# Nanobody substitutions at the surface of Cas2

The target is the CRISPR-associated protein Cas2 from Campylobacterales.

Target sequence: MENIELVVILDVENLKDKEKFEKHLKKEGFNIVPEEEFVYTGISSTTTFSTKAYILEVFKKGLQKTEFDSCNMVFLLNETPYPPYIYDKTTNDFEEVK

Starting nanobody sequence, numbered sequentially along the chain: EVQLVESGGGLVQPGGSLRLSCAASGFTFRGLSDYWVRQAPGKGLEWVSEINPRTGTTKYPQSVRGRFTISRDNAKNTLYLQMNSLRPEDTAVYYCAKGLPSPIRGSLSGGIVVRGQGTLVTVSS

Structure prediction before any mutation:
């Protein structure tokens, strides 16, 4: 089983407690990219399907630990981009941009 | 969806100038860098400029530094490439693209999220 290299990029507005958010991400195995804002990397040893679900869940839970106005997310698995996601505050979940 | 459309290519003599445009439409995401990349006949993709969306920082490889300038008009959602002092080796199809910001960009082809159809630039006497 080959490892999956992942990159997650957020377009987030007015995140009130970035330190708390990023502490959550580090605990879940993500690295913060120096010199960039809201760019995170990681390694996954499971399927692409499970890796997607994990990214969505981790980032959702991290955002829910603090206040923010909006968040869009893009991620790449082994350099393959996936459709963007928008955080929908009415469902408290990420929704895929069609 | 994001769509990118390039224009402004053409035939130009060595030493000449061209300005390429890239009109963007669809979903907006501010976390990706804007790029111009090119592909000469029978060659792989080569990046020729990047502008970081958050910092506005521009970057160029040595092959074009001092000759090419990337810029963006946010009101028009349009990316530009000003190409001066053109040389025959600049002949290529030029694409605008959105992708991972450097330094985290892997291979050029691996860091691109969306790319346009391209515009041909021919530098020949």
């Amino acid at each position: 089983m080959e490892n999956i290299e992942l990159v997650v990029i957020l377009d987030v507005e007015n995140l009130k407690d970035k330190e708390k958010f990023e502490k959550h991400l580090k605990k879940e195995g993500f690295n913060i990219v120096p010199e960039e804002e809201f760019v995170y990397t990681g390694i996954s040893s499971t399927t692409t399907f499970s890796t997607k679900a994990y990214i969505l869940e981790v980032f959702k839970k991290g955002l829910q630990k603090t206040e923010f106005d909006s968040c869009n997310m893009v991620f790449l698995l082994n350099e393959t981009p996936y459709p963007p996601y928008i955080y929908d505050k009415t469902t408290n979940d990420f929704e895929e941009v069609k | 969806e994001v769509q990118l459309v390039e224009s402004g290519g053409g035939l130009v003599q060595p030493g000449g100038s061209l300005r390429l445009s890239c009109a963007a439409s669809g979903f907006t995401f501010r976390g990706l860098s804007d790029y111009w990349v090119r592909q000469a006949p029978g060659k792989g993709l080569e990046w020729v400029s990047e502008i970081n969306p958050r910092t506005g920082t521009t970057k160029y490889p040595q092959s074009v530094r001092g000759r090419f300038t990337i810029s963006r008009d946010n009101a028009k959602n349009t990316l530009y490439l000003q190409m001066n002092s053109l040389r025959p080796e600049d002949t290529a199809v030029y694409y605008c693209a959105k992708g991972l910001p450097s330094p985290i960009r892997g291979s050029l082809s691996g860091g691109i999220v969306v790319r346009g159809q391209g515009t041909l630039v021919t530098v020949s006497s």

All structures and binding outcomes described here are computed predictions, and none has been measured.

## CDR1 and CDR2 at the target's strands and acidic loop

Variant 1 combines Gly31Tyr in CDR1 with Asn52Arg in CDR2 and is computed to be unfavorable against the starting sequence, which remains the parent sequence. Beforehand, Gly31 only grazes target Ile9 and Asp11, and Asn52 grazes target Glu36. The variant cannot be placed reliably on the target, so its contacts offer no explanation. A tyrosine ring may be hard to fit where glycine sat, but the substitutions are not tested separately.

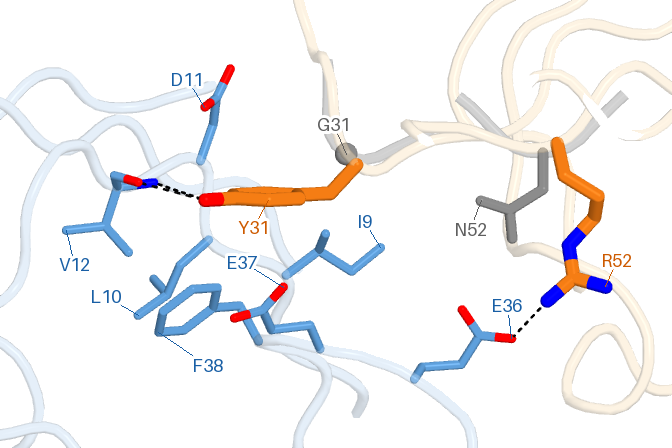
Gly31Tyr and Asn52Arg near target Ile9 to Val12 and Glu36 to Phe38, with old side chains in gray, new ones in orange and target residues in blue. Here and below, any dashes link polar atoms that lie close in one sampled model; the description keeps to bonds found in a majority of the models.

Variant 2 pairs Asn52Arg with Phe29Met in CDR1, and the pair is computed to be favorable. Met29 lies against the same target residues as the phenylalanine: Ile9, Leu10, Asp11, Asn72, Met73 and Val74. Arg52, longer than asparagine and positively charged, forms a salt bridge with target Glu36. Elsewhere, binder Thr28 gains a backbone hydrogen bond to target Asn72 and binder Arg54 meets target Glu37, while binder Ile104 leaves target Val33. Both the charge pairing and the flexibility of methionine could contribute. This variant becomes the parent sequence.

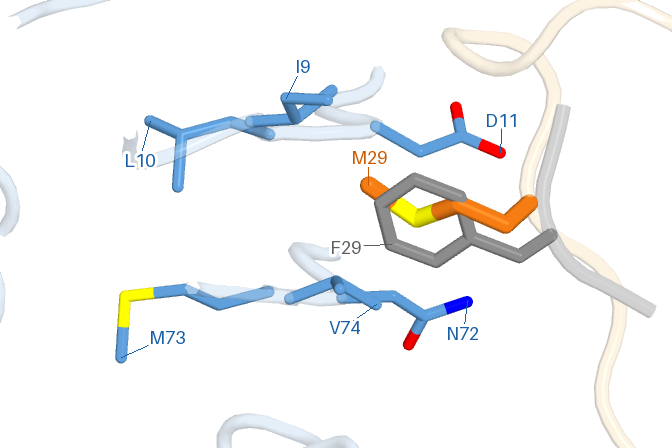
Phe29Met among target Ile9, Leu10, Asp11, Asn72, Met73 and Val74.

In variant 3, Phe27Glu in CDR1 with Gly110Asp in CDR3 is computed to be strongly unfavorable, and neither is kept. In the parent sequence, Phe27 covers a largely nonpolar patch of target Asn72, Pro84, Ile86 and Val97, and Gly110 brushes target Leu76 and Glu79. No dependable pose emerges for the variant. Plausibly, one new carboxylate suits the nonpolar patch poorly and the other is repelled by target Glu79.

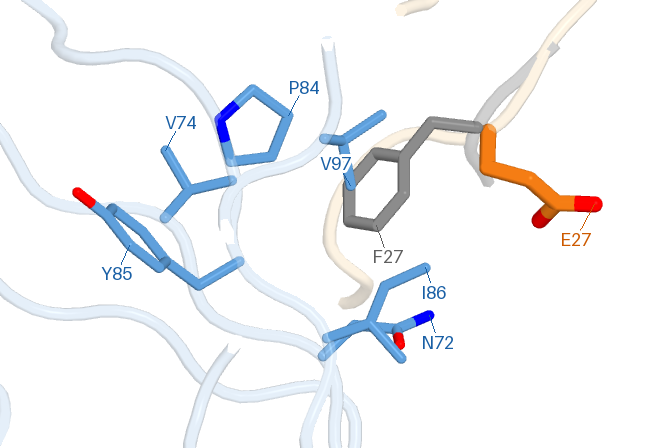
Phe27Glu laid onto the parent's pose, beside target Asn72, Pro84, Ile86 and Val97.

Arg54Lys in CDR2 and Leu100Val in CDR3 make variant 4, which is computed to be favorable. Position 54 gives up a hydrogen bond to the backbone of target Leu10, but stays against target Glu37 and now forms a salt bridge with it. The smaller Val100 keeps target Leu76 and exchanges target Ile9 for Val7. Binder Leu32 now touches target Ile9, and binder Ile104 regains target Val33. The gain may reflect a better placed charge, a better nonpolar fit or both. The two substitutions enter the parent sequence.

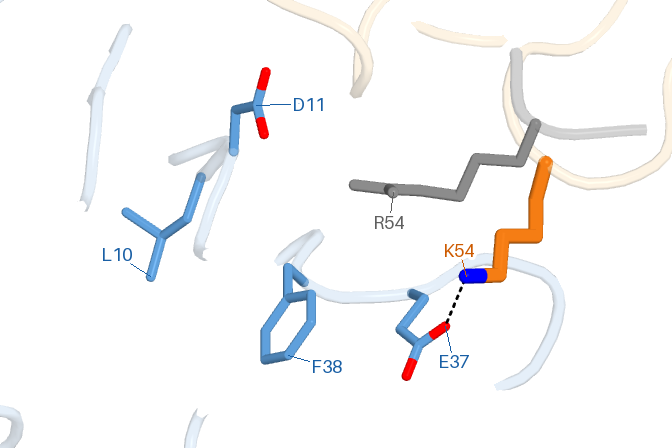
Arg54Lys with target Leu10, Asp11, Glu37 and Phe38.

Variant 5, carrying Arg30Lys in CDR1 and Pro53Arg in CDR2, is computed to be unfavorable and is set aside. Lys30 preserves the backbone hydrogen bond to target Asp11 and the salt bridge with target Glu13, but lacks arginine's salt bridge with Asp11. Pro53 lightly touches target Glu36, whereas Arg53 finds no lasting partner. Binder Gly31 gains a backbone hydrogen bond to target Asp11, but binder Phe27 and Thr28 lose their respective links to target Val97 and Asn72. Arginine's broad guanidinium group may span the neighboring acids better than lysine, though removing the proline could also matter.

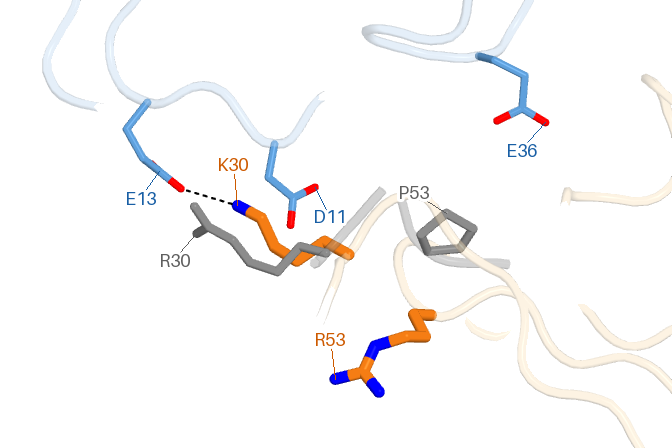
Arg30Lys and Pro53Arg with target Asp11, Glu13 and Glu36.

## CDR2 and CDR3 around target Glu36, Glu37 and Glu79

Variant 6 changes CDR3 through Pro103Asp and Arg105Lys, and the result is computed to be about neutral. Asp103 sits more closely against target Glu36 than proline does, bringing like charges together. Position 105 has no stable target contact with either side chain. Binder Ser107 gains a hydrogen bond to target Glu5, and binder Leu108 settles against target Glu5 and Leu6, which may offset the repulsion. The parent sequence is unchanged.

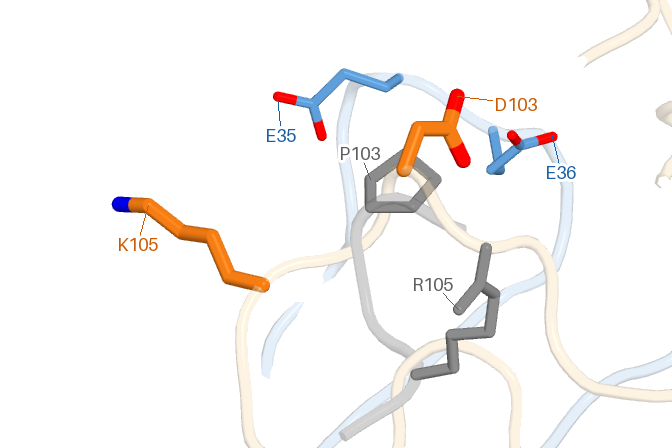
Pro103Asp and Arg105Lys with target Glu35 and Glu36.

Together, the CDR2 substitutions Arg52Gly and Lys54Gln of variant 7 are computed to be unfavorable. Gly52 has no side chain to continue the salt bridge with target Glu36, and neutral Gln54 only skims target Glu37, where lysine paired with it. This supports a role for positive charge facing the acidic loop, without showing which position matters more. Arg52 and Lys54 stay.

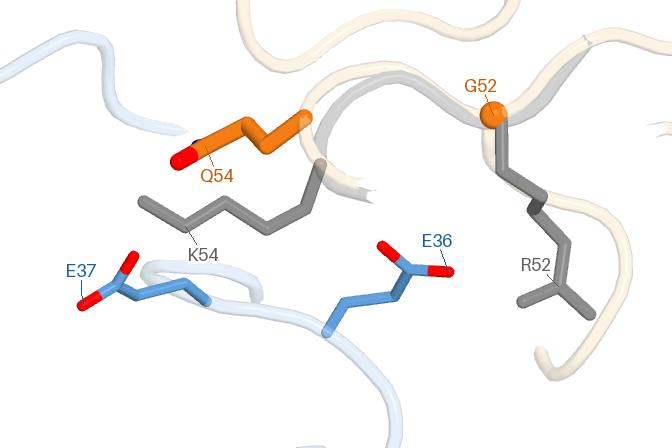
Arg52Gly and Lys54Gln opposite target Glu36 and Glu37.

Variant 8 joins Arg52Tyr to Gly110Asp and is computed to be strongly unfavorable, so it is dropped. Its placement is too uncertain to assign contacts. Tyrosine cannot reproduce the salt bridge with target Glu36, and aspartate adds negative charge where glycine just reaches target Glu79. Gly110Asp is shared with variant 3, which makes it suspect, although in each case its companion also removes an interaction.

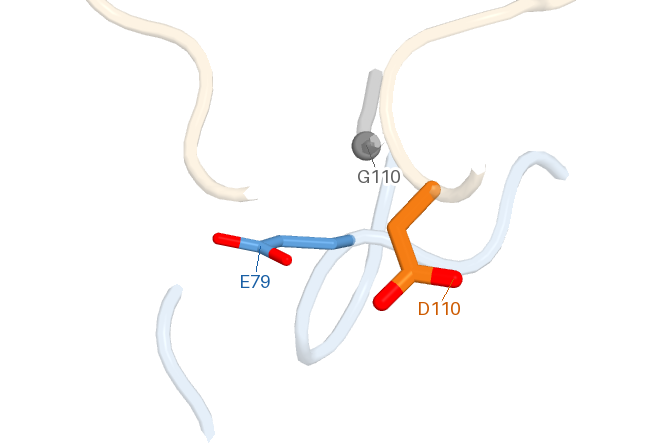
Gly110Asp beside target Glu79.

With Pro101Asp, Ile104Thr and Gly111Asp in CDR3, variant 9 is computed to be strongly unfavorable and is not retained. Asp101 replaces proline's contact with target Glu36 by a close approach of like charges. Thr104 lacks isoleucine's contact with target Val33 and merely brushes target Glu5. Asp111 contacts target Leu76 more fully than glycine, but lies near the negative charge of target Glu79. The pose shifts: binder Val100 gains target Ile9 and loses Leu76, binder Thr28 loses its hydrogen bond, and binder Arg105 pairs with target Glu79. Repulsion and lost nonpolar contact probably outweigh that new salt bridge.

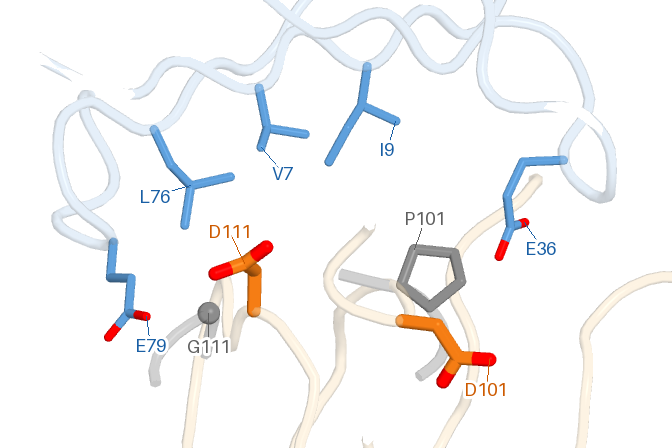
Pro101Asp and Gly111Asp with target Val7, Ile9, Glu36, Leu76 and Glu79.

## CDR1 and CDR3 across the target's strand face

Variant 10 restores starting residues through Met29Phe and Val100Leu, a change computed to be unfavorable. Phe29 touches the same target residues as methionine, while Leu100 keeps target Leu76 and moves from target Val7 to Ile9. Binder Leu32 loses target Ile9, and binder Thr28 loses its backbone hydrogen bond to target Asn72. These losses reverse gains seen in variants 2 and 4, suggesting that the smaller side chains let their neighbors settle. The parent sequence keeps Met29 and Val100.

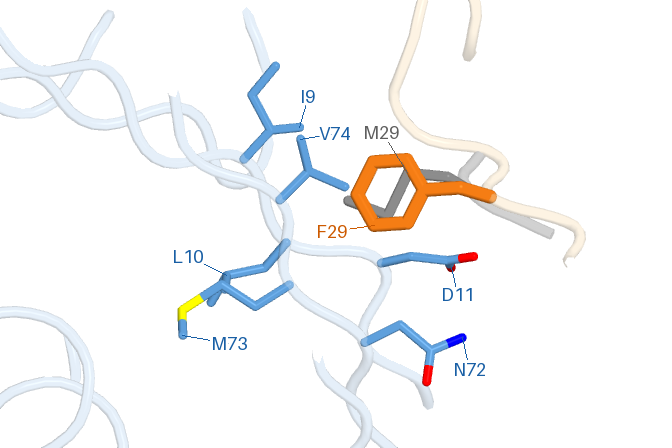
Met29Phe against target Ile9 to Asp11 and Asn72 to Val74.

Met29Arg and Pro101Tyr, combined in variant 11, are computed to be strongly unfavorable and are discarded. In the parent sequence, Met29 lies across the target strands bearing Ile9 and Val74, and Pro101 rests against target Glu36. The variant has no trustworthy pose. Burying a charge on the strands could be costly, as could replacing a loop-stiffening proline with a large ring.

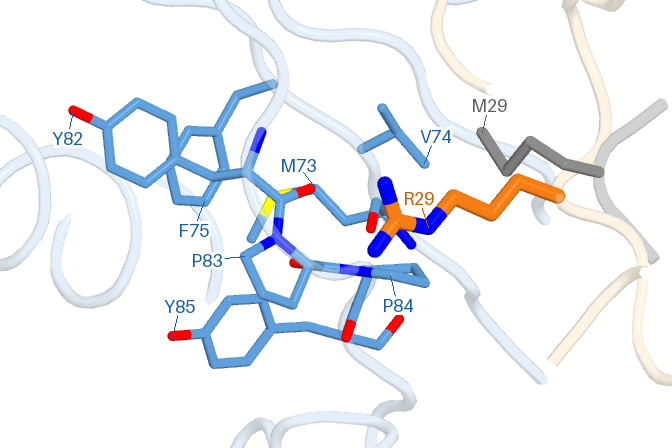
Met29Arg laid onto the parent's pose, with target Met73 to Phe75 and Tyr82 to Tyr85.

Variant 12 introduces Phe27His and Gly31Asn in CDR1 and Leu108Asp in CDR3, and it is computed to be favorable. Where Gly31 only grazes target Ile9, Asn31 hydrogen bonds to the backbones of target Leu10 and Glu37 and rests against Glu37. Its small amide can both donate and accept hydrogen bonds, which suits exposed backbone. His27 gives up phenylalanine's nonpolar patch and retains only a faint touch on target Asn72, a residue that binder Thr28 and Met29 also leave. Position 108 has no persistent target contact before or after.

In CDR3, Ile104 gains target Val7, and Gly111 forms a hydrogen bond with target Glu79, backbone to backbone. Asn31 is a plausible source of the improvement, but no substitution is isolated here. All three pass into the parent sequence.

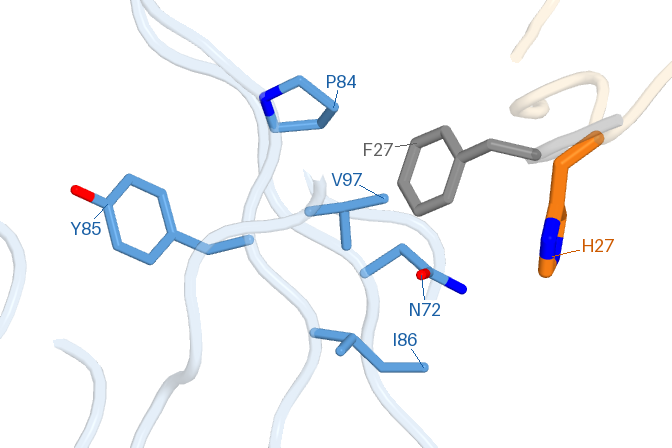
Phe27His with target Asn72, Pro84, Tyr85, Ile86 and Val97.

## Binder positions 29 and 31 and the surrounding loops

For variant 13, Met29Phe plus Lys54Arg is computed to be unfavorable, leaving the parent sequence in place. Phe29 gains target Asn72 and Pro84 but loses Ile9. Arg54 only brushes target Glu37, without lysine's salt bridge or its contact with target Glu36. Binder Asn31 and Pro53 no longer rest against target Glu37 and Glu36, respectively. A new hydrogen bond from binder His27 to target Asp11 apparently does not compensate for the reduced contact with the acidic loop.

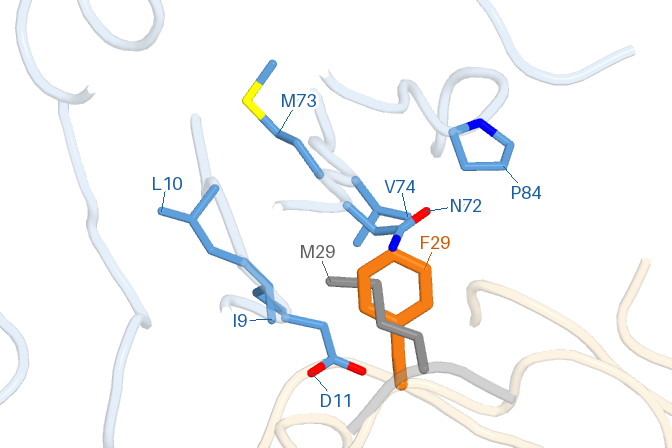
Met29Phe with target Ile9 to Asp11, Asn72 to Val74 and Pro84.

Variant 14 applies His27Phe along with Met29Phe and Lys54Arg. It is computed to be unfavorable and is not carried forward. Phe27 recovers target Asn72, Pro84, Ile86 and Val97, and binder Val113 gains target Val74. However, Phe29 touches only target Val74 and Pro84, leaving the Ile9 to Asp11 stretch that methionine covers. Arg54 meets target Glu37 without a salt bridge, and binder Asn31 and Pro53 lose the same contacts as in variant 13. Refilling the patch at position 27 seems insufficient to repay these losses.

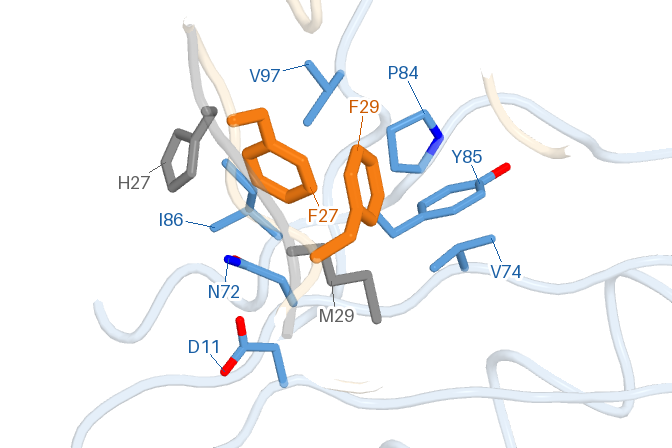
His27Phe and Met29Phe with target Asp11, Asn72, Val74, Pro84, Ile86 and Val97.

The combination of Met29Ile and Gly111Lys in variant 15 is computed to be strongly unfavorable, and neither is adopted. With no reliable pose, the cause remains open. Isoleucine branches close to the backbone and may not follow methionine across the target strands. Lysine might seem a good partner for target Glu79, but Gly111 meets that residue through its backbone, in a geometry that may depend on glycine.

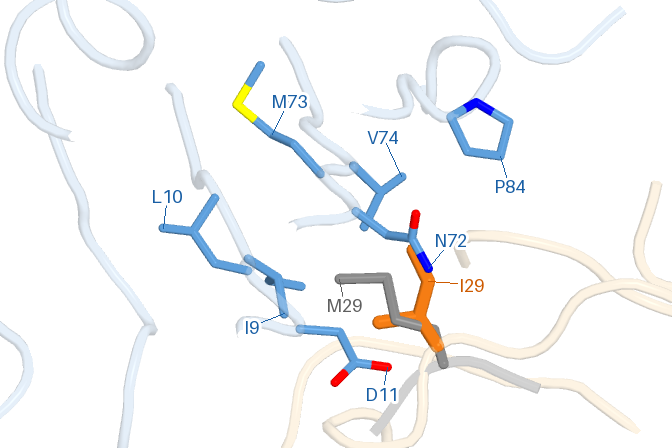
Met29Ile among target Ile9 to Asp11, Asn72 to Val74 and Pro84.

Variant 16 carries Asn31Tyr and Ile104Gly and is computed to be strongly unfavorable. It too lacks a well-defined placement. Tyrosine removes the amide that links to the backbones of target Leu10 and Glu37, while glycine removes the nonpolar side chain lying against target Val7 and Val33. Either loss could be responsible, and the parent sequence stands.

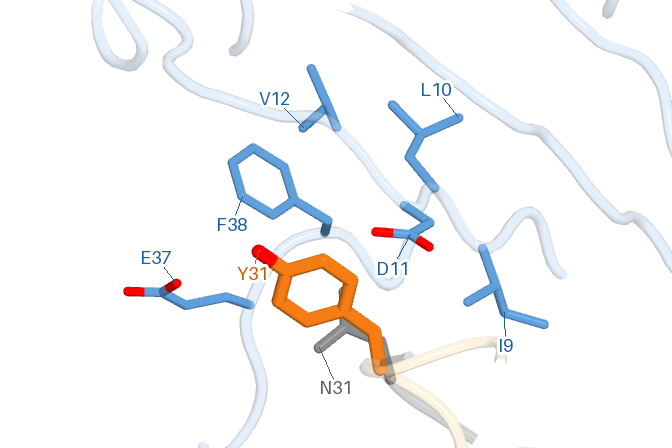
Asn31Tyr with target Ile9 to Val12, Glu37 and Phe38.

When Met29Phe accompanies Asn31Tyr in variant 17, the result is computed to be strongly unfavorable. Tyr31 lies against target Glu37 and Phe38 but makes none of asparagine's hydrogen bonds to the target backbone. Phe29 trades target Ile9 and Leu10 for Asn72 and Pro84, and binder Ser107 loses a hydrogen bond to target Glu79. Every variant with Tyr31 fares worse than its parent, suggesting that a large ring suits this site poorly, although it is never tested alone. Neither substitution is kept.

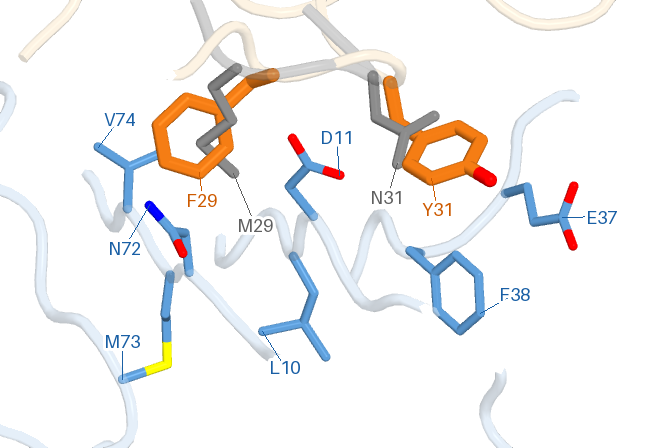
Met29Phe and Asn31Tyr with target Leu10, Asp11, Glu37, Phe38 and Asn72 to Val74.

## The whole interface

The best design overall is variant 12, which differs from the start by Phe27His, Phe29Met, Gly31Asn, Asn52Arg, Arg54Lys, Leu100Val and Leu108Asp. It is computed to be far more favorable than the starting sequence, with moderate confidence in its predicted interface.

Final nanobody sequence: EVQLVESGGGLVQPGGSLRLSCAASGHTMRNLSDYWVRQAPGKGLEWVSEIRPKTGTTKYPQSVRGRFTISRDNAKNTLYLQMNSLRPEDTAVYYCAKGVPSPIRGSDSGGIVVRGQGTLVTVSS

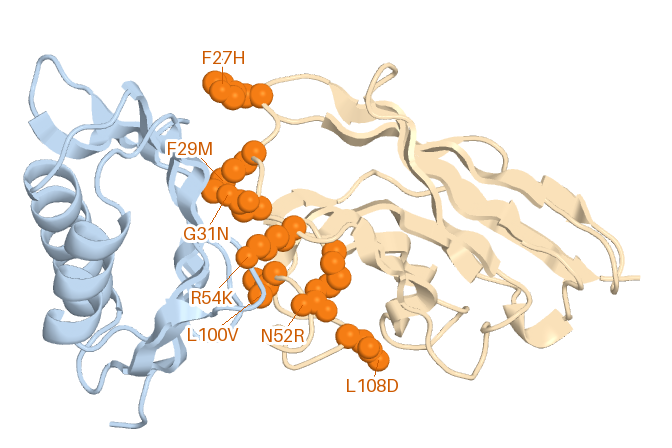
The final complex, with the target in pale blue, the binder in pale orange and side chains that differ from the start as orange spheres.

The predictions favor a binder that covers the target's strands with medium-sized nonpolar side chains. Flexible Met29 reaches from target Ile9 to Val74, while binder Leu32, Val100, Ile104 and Val113 together cover target Val7, Ile9, Val33 and Leu76. Phenylalanine at binder position 27 appears dispensable.

Around that surface, they favor positive charges with specific partners: binder Arg30 with target Asp11 and Glu13, Arg52 with target Glu36, and Lys54 with target Glu37. They also favor a small amide at binder position 31 that reaches the target backbone, prolines at 53 and 101 against target Glu36, and a CDR3 that hydrogen bonds to target Glu79 through Gly106, Ser107 and Gly111.

Because the substitutions come in groups, each preference is an inference. With that limit, the predictions argue against a bulky, branched or charged replacement for binder Met29, tyrosine at 31, stripping the charges from 52 and 54, and shrinking Ile104. They also disfavor replacing Gly111, or placing acids at binder positions 27, 101 and 110, where they would face a nonpolar patch or the target's own glutamates.